# Mutations in a minibinder against a Herpetosiphon chagasin-domain protein

The target is a proteinase inhibitor I42 chagasin domain-containing protein from Herpetosiphon, or possibly one domain of it. Its site combines a hydrophobic helical patch, strand residues and several loops.

Target sequence: MACGHSQGAFIPVYPSPAQPRPTLTPYQPMRQDTALIVDLPIAALQPTVYLTMDISQTLQFASSMRDIPLEWNMKFDPLVWDATAQGIPIVSDGVMQADPPATIRLVPQARGSTTMRIFLRYDPCQGCETVWRETHYEITIQ

Starting binder, 78 residues: GIEKYAELLKTDLSRDQVIEIANKIIQDIKDNGLDPDEVILEFFQLHKKYVEEFGKDSKPVLYVRIVIGELLKYADQQ

In silico complex, binder last:
Amino acid sequence: MACGHSQGAFIPVYPSPAQPRPTLTPYQPMRQDTALIVDLPIAALQPTVYLTMDISQTLQFASSMRDIPLEWNMKFDPLVWDATAQGIPIVSDGVMQADPPATIRLVPQARGSTTMRIFLRYDPCQGCETVWRETHYEITIQ
Amino acid sequence: GIEKYAELLKTDLSRDQVIEIANKIIQDIKDNGLDPDEVILEFFQLHKKYVEEFGKDSKPVLYVRIVIGELLKYADQQ
Repeated sequence: MACGHSQGAFIPVYPSPAQPRPTLTPYQPMRQDTALIVDLPIAALQPTVYLTMDISQTLQFASSMRDIPLEWNMKFDPLVWDATAQGIPIVSDGVMQADPPATIRLVPQARGSTTMRIFLRYDPCQGCETVWRETHYEITIQ
Repeated sequence: GIEKYAELLKTDLSRDQVIEIANKIIQDIKDNGLDPDEVILEFFQLHKKYVEEFGKDSKPVLYVRIVIGELLKYADQQ
């Protein structure tokens, strides 16, 4: 059950919801200008996210979660994506920190289908077991 | 849904008691055929609420984080 209104373009928007609990509605990114914006911890609740975008658009990853101990790592095809964080080029399989969240911007370089994988690491407390989640992004660039 | 657990997580608890609460939530998920990922989303929202209400370093926030960790582990086994 997604939270309602707050201040930003990063807030997920409601599809149609209910009990006995339905399956989670497929994740929908926020669309703002020419960007698709994915809220990383929310999208990570699904094992696979399906995205369709235009080659003139950008893909952005960010986090609406503040003060939660998350890190992420992403694997992407560097022939498909020109990826930056805060204006600095990033490499596939680089570790990225979530606190404060860094916005990652990916500009598509090729049309077609591509798979991206994002691994989240969650450290709930000192002495707690680390939890890993992997989400596959199946992306069609038109 | 999670309101009774949210109230418990605002009290003074040991780590073992917080894990016991997480296990009860997991049992409710099993008993009621709930989607664990929907429940995790509710606790993400509770985390945000408790950071605003009690502060990021508070005990209720720590307890919610521990619960989220247990739920994520359970969901990954499904």

Binder helix 3 lies against target Pro41, Ile42, Leu45, Met65 and Ile68, while helix 4 covers target Tyr122, Pro124, Val131 and Arg133. All structures and binding outcomes here are computed, with no affinity measurements behind them. Each trial mutates the baseline, the best design so far.

## Trial 1: H47K

Carrying H47K, the binder is predicted to bind far worse than the baseline. Binder His47, in helix 3, rests against target Ile68, whereas the lysine variant cannot be placed reliably. A flexible, charged chain may be a poor substitute for a compact ring beside this hydrophobic residue. His47 stays.

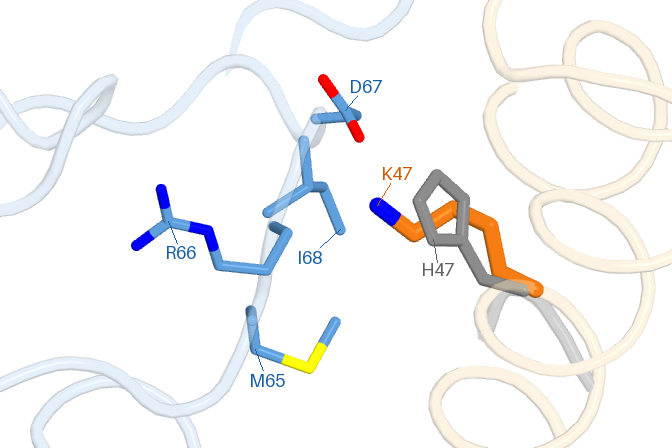
H47K near target Met65, Arg66, Asp67 and Ile68, with the old side chain gray, the new one orange and target residues blue. Dashes in these pictures mark polar contacts in a single prediction; the text goes by what most predictions agree on, which may be fewer bonds.

## Trial 2: H47N/L62R

With H47N/L62R included, the binder is expected to fall far short of the baseline. Binder Leu62, in helix 4, only grazes target Pro124 and Cys125, and the variant has no dependable binding arrangement. Losing the His47 ring again could be responsible, as could the added arginine. Neither mutation is kept.

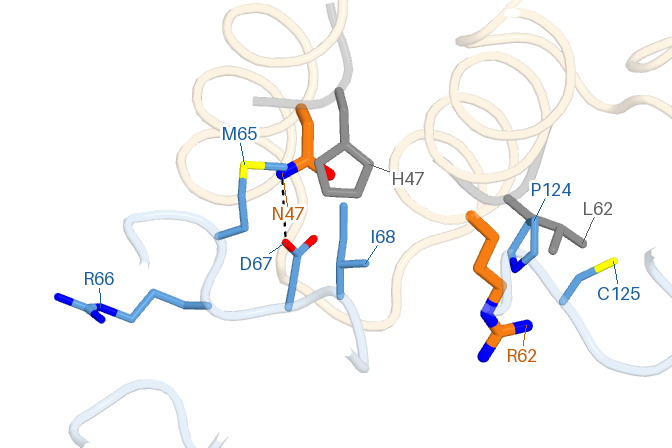
H47N/L62R near target Asp67, Ile68, Pro124 and Cys125.

## Trial 3: D37N/L46V

The predicted effect of D37N/L46V on binding is favorable, and the pair enters the baseline. In helix 3, binder Asp37 touches target Leu45 and forms a salt bridge with Arg133. Asn37 gives up the bridge but keeps the packing and hydrogen-bonds to the Leu45 backbone, plausibly because an amide can donate a hydrogen bond. Binder residue 46 makes no lasting target contact in either form, although its contribution cannot be excluded.

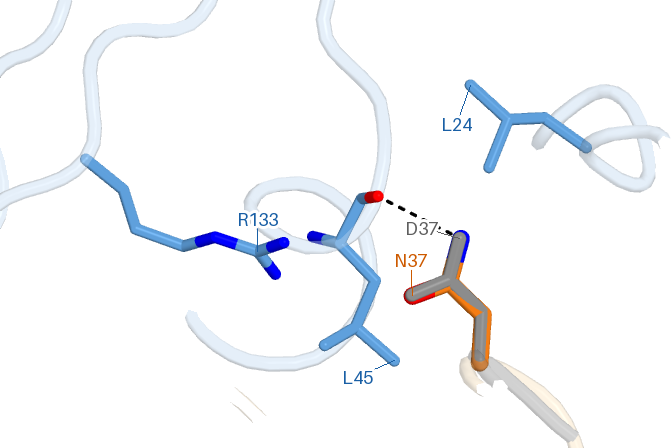
D37N near target Leu24, Leu45 and Arg133.

## Trial 4: I40M/R65N

Carrying I40M/R65N, the binder has weaker modelled binding, and the baseline stands. Binder Met40 meets target Leu45 as Ile40 does. In helix 4, Asn65 retains the arginine's contacts with target Pro69, Pro124 and Tyr122 but loses its hydrogen bond to the Asp67 backbone. The salt bridge from binder Asp76 to target Arg133 also disappears. Shorter reach at position 65 is a plausible cause, though not an isolated one.

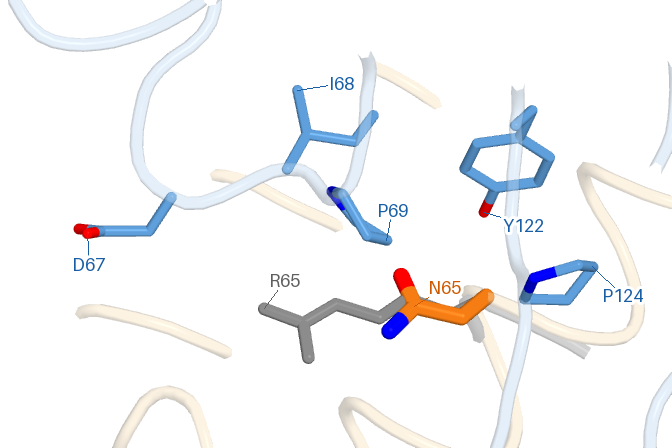
R65N near target Asp67, Pro69, Tyr122 and Pro124.

## Trial 5: N37D/R65F

With N37D/R65F included, the binder is predicted to underperform the baseline severely, and the pair is dropped. No reliable complex emerges. Binder Asp37 is tolerated in the starting design, so suspicion falls on Phe65, whose ring cannot hydrogen-bond to the backbone of target Asp67.

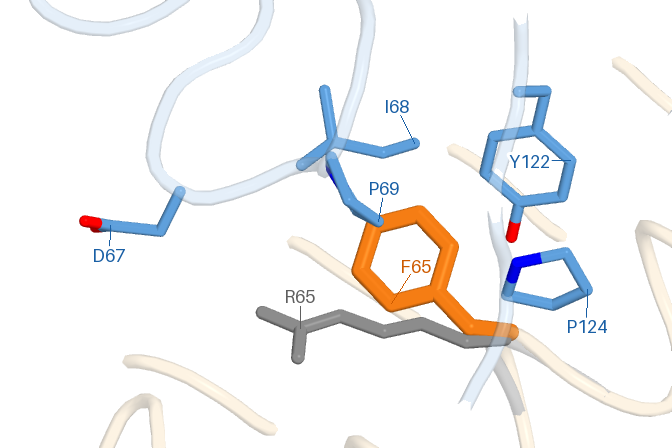
R65F near target Asp67, Pro69, Tyr122 and Pro124.

## Trial 6: E38K/L72R

The computed effect of E38K/L72R is strongly detrimental, and neither is retained. In the baseline, binder Glu38 brushes target Thr25, while Leu72 in helix 4 sits against target Tyr122, Val131 and Arg133. The variant's placement is uncertain. Arginine probably suits this largely hydrophobic patch poorly, especially beside another arginine, but the charge reversal at binder position 38 may also matter.

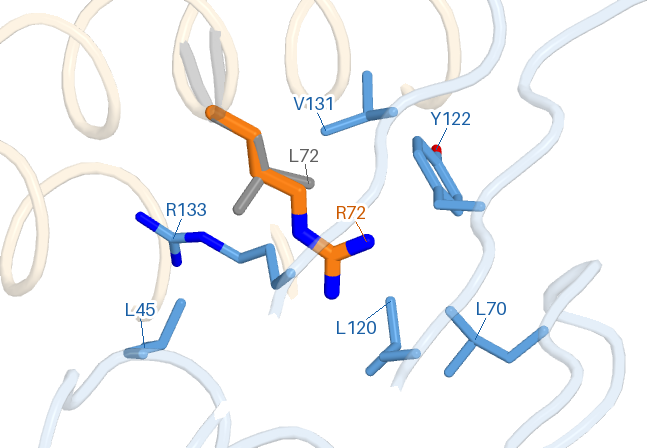
L72R near target Tyr122, Val131 and Arg133.

## Trial 7: E52D

Carrying E52D, the binder is predicted to bind like the baseline, which stays unchanged. The mutation shortens an acidic side chain in helix 3. Neither version engages the target consistently, which fits the neutral result.

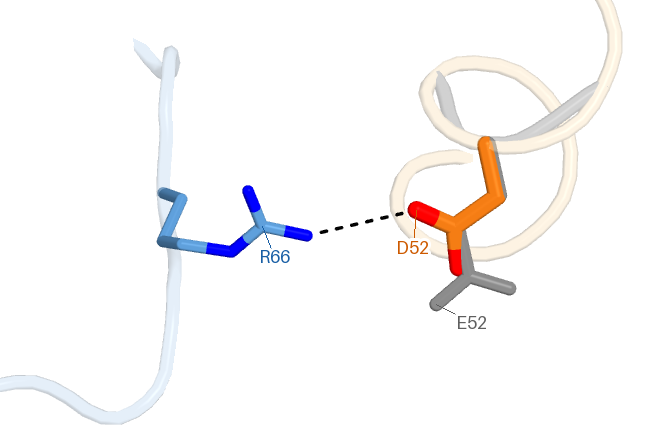
E52D near target Arg66.

## Trial 8: D76N

With D76N included, the binder is expected to outbind the baseline, and the mutation is adopted. In helix 4, binder Asp76 forms a salt bridge with target Arg133; Asn76 instead hydrogen-bonds to Arg133 and the Trp132 backbone. Binder Asn37 switches its hydrogen bond from target Leu45 to Arg133, binder Asp35 bonds to the target Leu24 backbone, and binder Phe44 reaches target Ile42. Neutral amides appear to suit the surroundings of Arg133, perhaps because they both donate and accept hydrogen bonds.

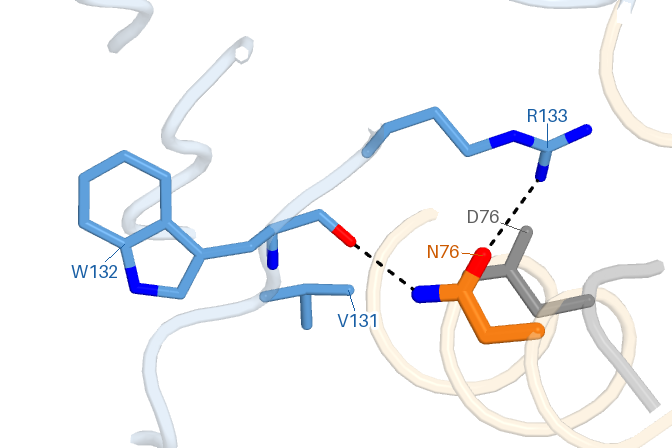
D76N near target Val131, Trp132 and Arg133.

## Trial 9: D35Q

The predicted effect of D35Q is about neutral, so the baseline keeps Asp35. This binder loop residue exchanges its hydrogen bond to the target Leu24 backbone for packing against Pro22 and Leu24. Binder Asn37 regains its bond to target Leu45, while binder Leu72 leaves target Val131. The gains and losses may cancel.

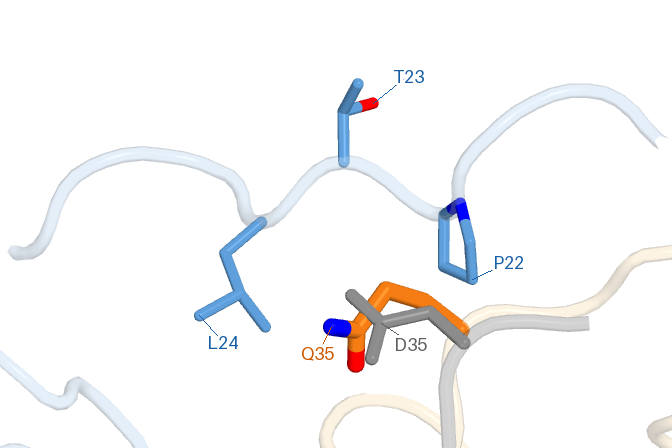
D35Q near target Pro22, Thr23 and Leu24.

## Trial 10: K56E

Carrying K56E, the binder is predicted to bind worse than the baseline, so Lys56 remains. This binder loop lysine lies against target Asp67, and glutamate there brings like charges together. Repulsion may unsettle the neighboring contacts, since binder His47 loses a hydrogen bond to the Asp67 backbone and binder Arg65 parts from target Pro69.

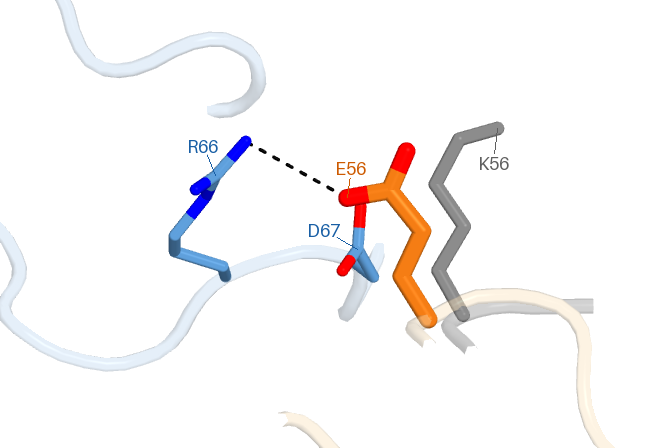
K56E near target Arg66 and Asp67.

## Trial 11: F44Y/G69E

With F44Y/G69E included, modelled binding falls far below the baseline, and the pair is discarded. Binder Phe44, in helix 3, nestles among target Pro41, Ile42, Leu45 and Met65, while Gly69 in helix 4 skims target Tyr122, Pro124 and Val131. The variant yields no trustworthy complex. Either a hydroxyl in the hydrophobic patch or a charged side chain where glycine allows close approach could explain this.

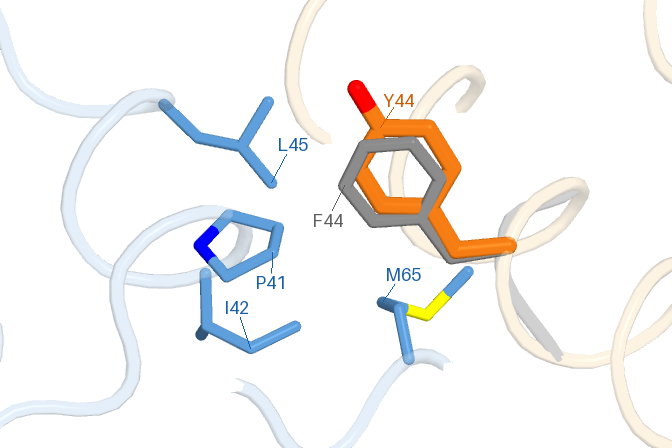
F44Y near target Pro41, Ile42, Leu45 and Met65.

## Trial 12: L72T/K73Y

The computed effect of L72T/K73Y is a large loss of binding, and the baseline stands. Binder Thr72 still touches target Val131 but lacks leucine's contact with Tyr122. Binder Lys73 lies against target Val131 and forms a salt bridge with Glu129, whereas Tyr73 scarcely reaches Glu129. Both reduced packing and the lost charge pair may loosen helix 4.

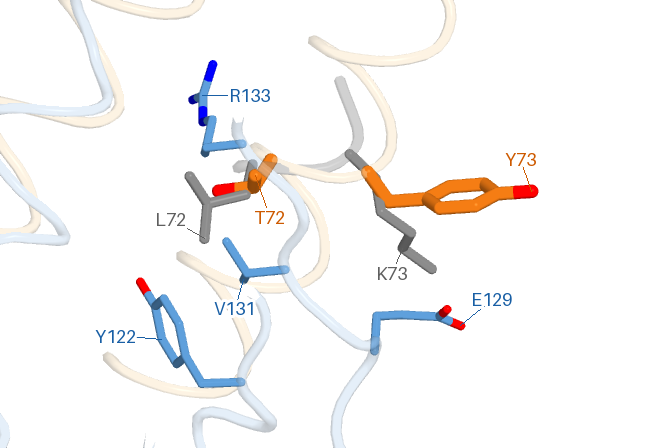
L72T/K73Y near target Tyr122, Glu129, Val131 and Arg133.

## Trial 13: L72A/K73F

Carrying L72A/K73F, the binder is predicted to bind far worse, and neither mutation is kept. Binder Ala72 touches only target Val131, and binder Phe73 leans on target Glu129 without a salt bridge. The binder shifts, and its Arg15 loses a hydrogen bond to the target Gly127 backbone. Again, an aromatic ring seems unable to make up for removing leucine's bulk and lysine's charge.

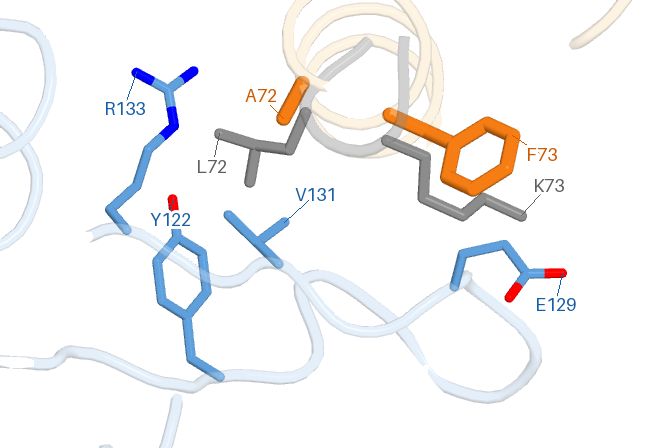
L72A/K73F near target Tyr122, Glu129, Val131 and Arg133.

## Trial 14: K48Q/E52D

With K48Q/E52D included, the binder is expected to outbind the baseline, and both mutations are carried forward. Neither original helix 3 residue holds a stable target contact. Binder Gln48 now lies against target Met65 and Arg66 and hydrogen-bonds to the Arg66 backbone, while binder Asp52 forms a salt bridge with that arginine. E52D alone is neutral on an earlier baseline, which points to Gln48, alone or together with Asp52. Removing lysine's positive charge may ease the approach to Arg66.

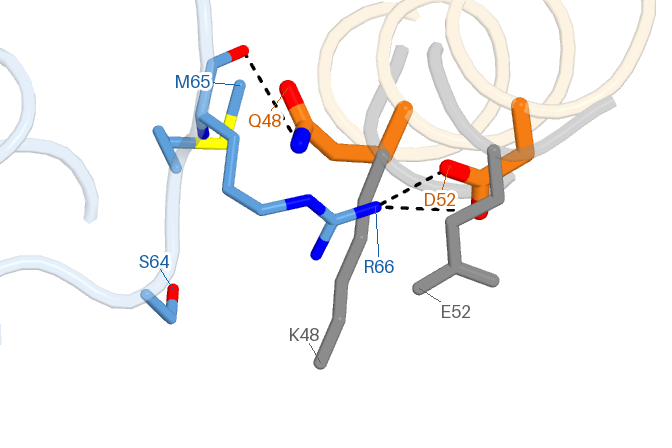
K48Q/E52D near target Ser64, Met65 and Arg66.

## Trial 15: D35Y/F44W

The predicted effect of D35Y/F44W is detrimental, and the pair is set aside. Binder Tyr35 touches target Leu24 but loses aspartate's hydrogen bond to its backbone. Binder Trp44 keeps contact with target Leu45, Met65 and Ile68 but not Pro41. The larger ring may fit less well, although the two mutations cannot be separated.

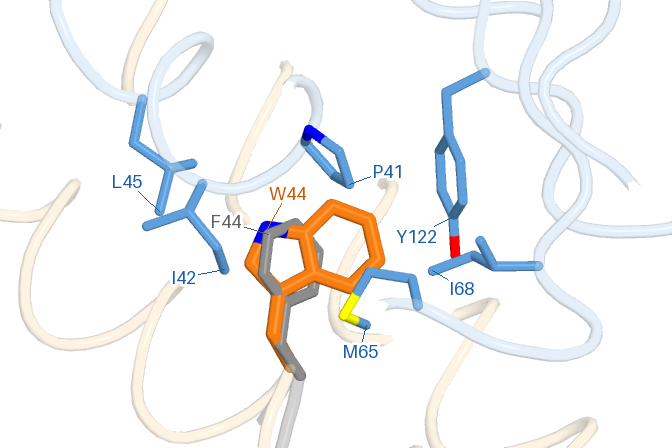
F44W near target Pro41, Leu45, Met65 and Ile68.

## Trial 16: V51K

Carrying V51K, the binder roughly matches the baseline in predicted binding, so Val51 stays. This helix 3 valine touches target Asp67. Lysine also reaches target Arg66, but that residue's salt bridge with binder Asp52 is lost, possibly offsetting the added contact.

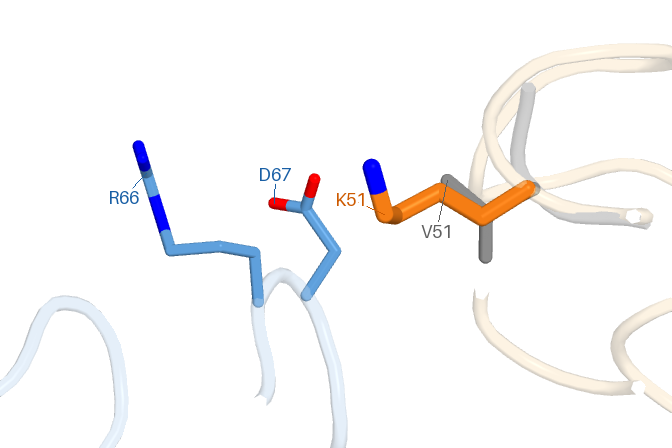
V51K near target Arg66 and Asp67.

## D37N/L46V/K48Q/E52D/D76N

The best design carries these five mutations. It is predicted to bind far better than the starting binder, with a confidently modelled interface.

Final sequence: GIEKYAELLKTDLSRDQVIEIANKIIQDIKDNGLDPNEVILEFFQVHQKYVDEFGKDSKPVLYVRIVIGELLKYANQQ

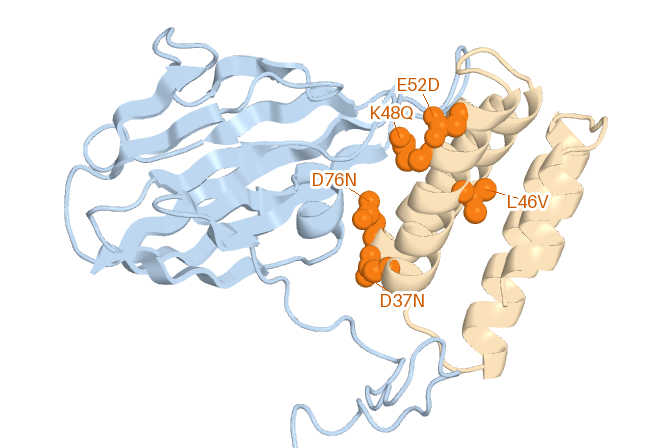
The final complex, with the target pale blue, the binder pale orange and side chains that differ from the start as orange spheres.

The predictions favor a hydrophobic center, with binder Ile40, Leu41 and Phe44 around target Leu45, and binder Ile68 and Leu72 against target Tyr122. Around it they favor neutral amides: binder Asn37 and Asn76 near target Arg133 and Trp132, and binder Gln48 at the target Arg66 backbone. The salt bridge from binder Asp52 appears replaceable. They also favor keeping the binder's His47 ring and basic Lys56 and Arg65 around target Asp67, and binder Lys73 opposite target Glu129.

Changes to avoid in the binder, by the same predictions, are lysine at 47 and glutamate at 56. Paired mutations also argue, less directly, against replacing Arg65, enlarging Phe44, adding an acid at 69, shrinking or charging Leu72, and exchanging Lys73 for an aromatic residue.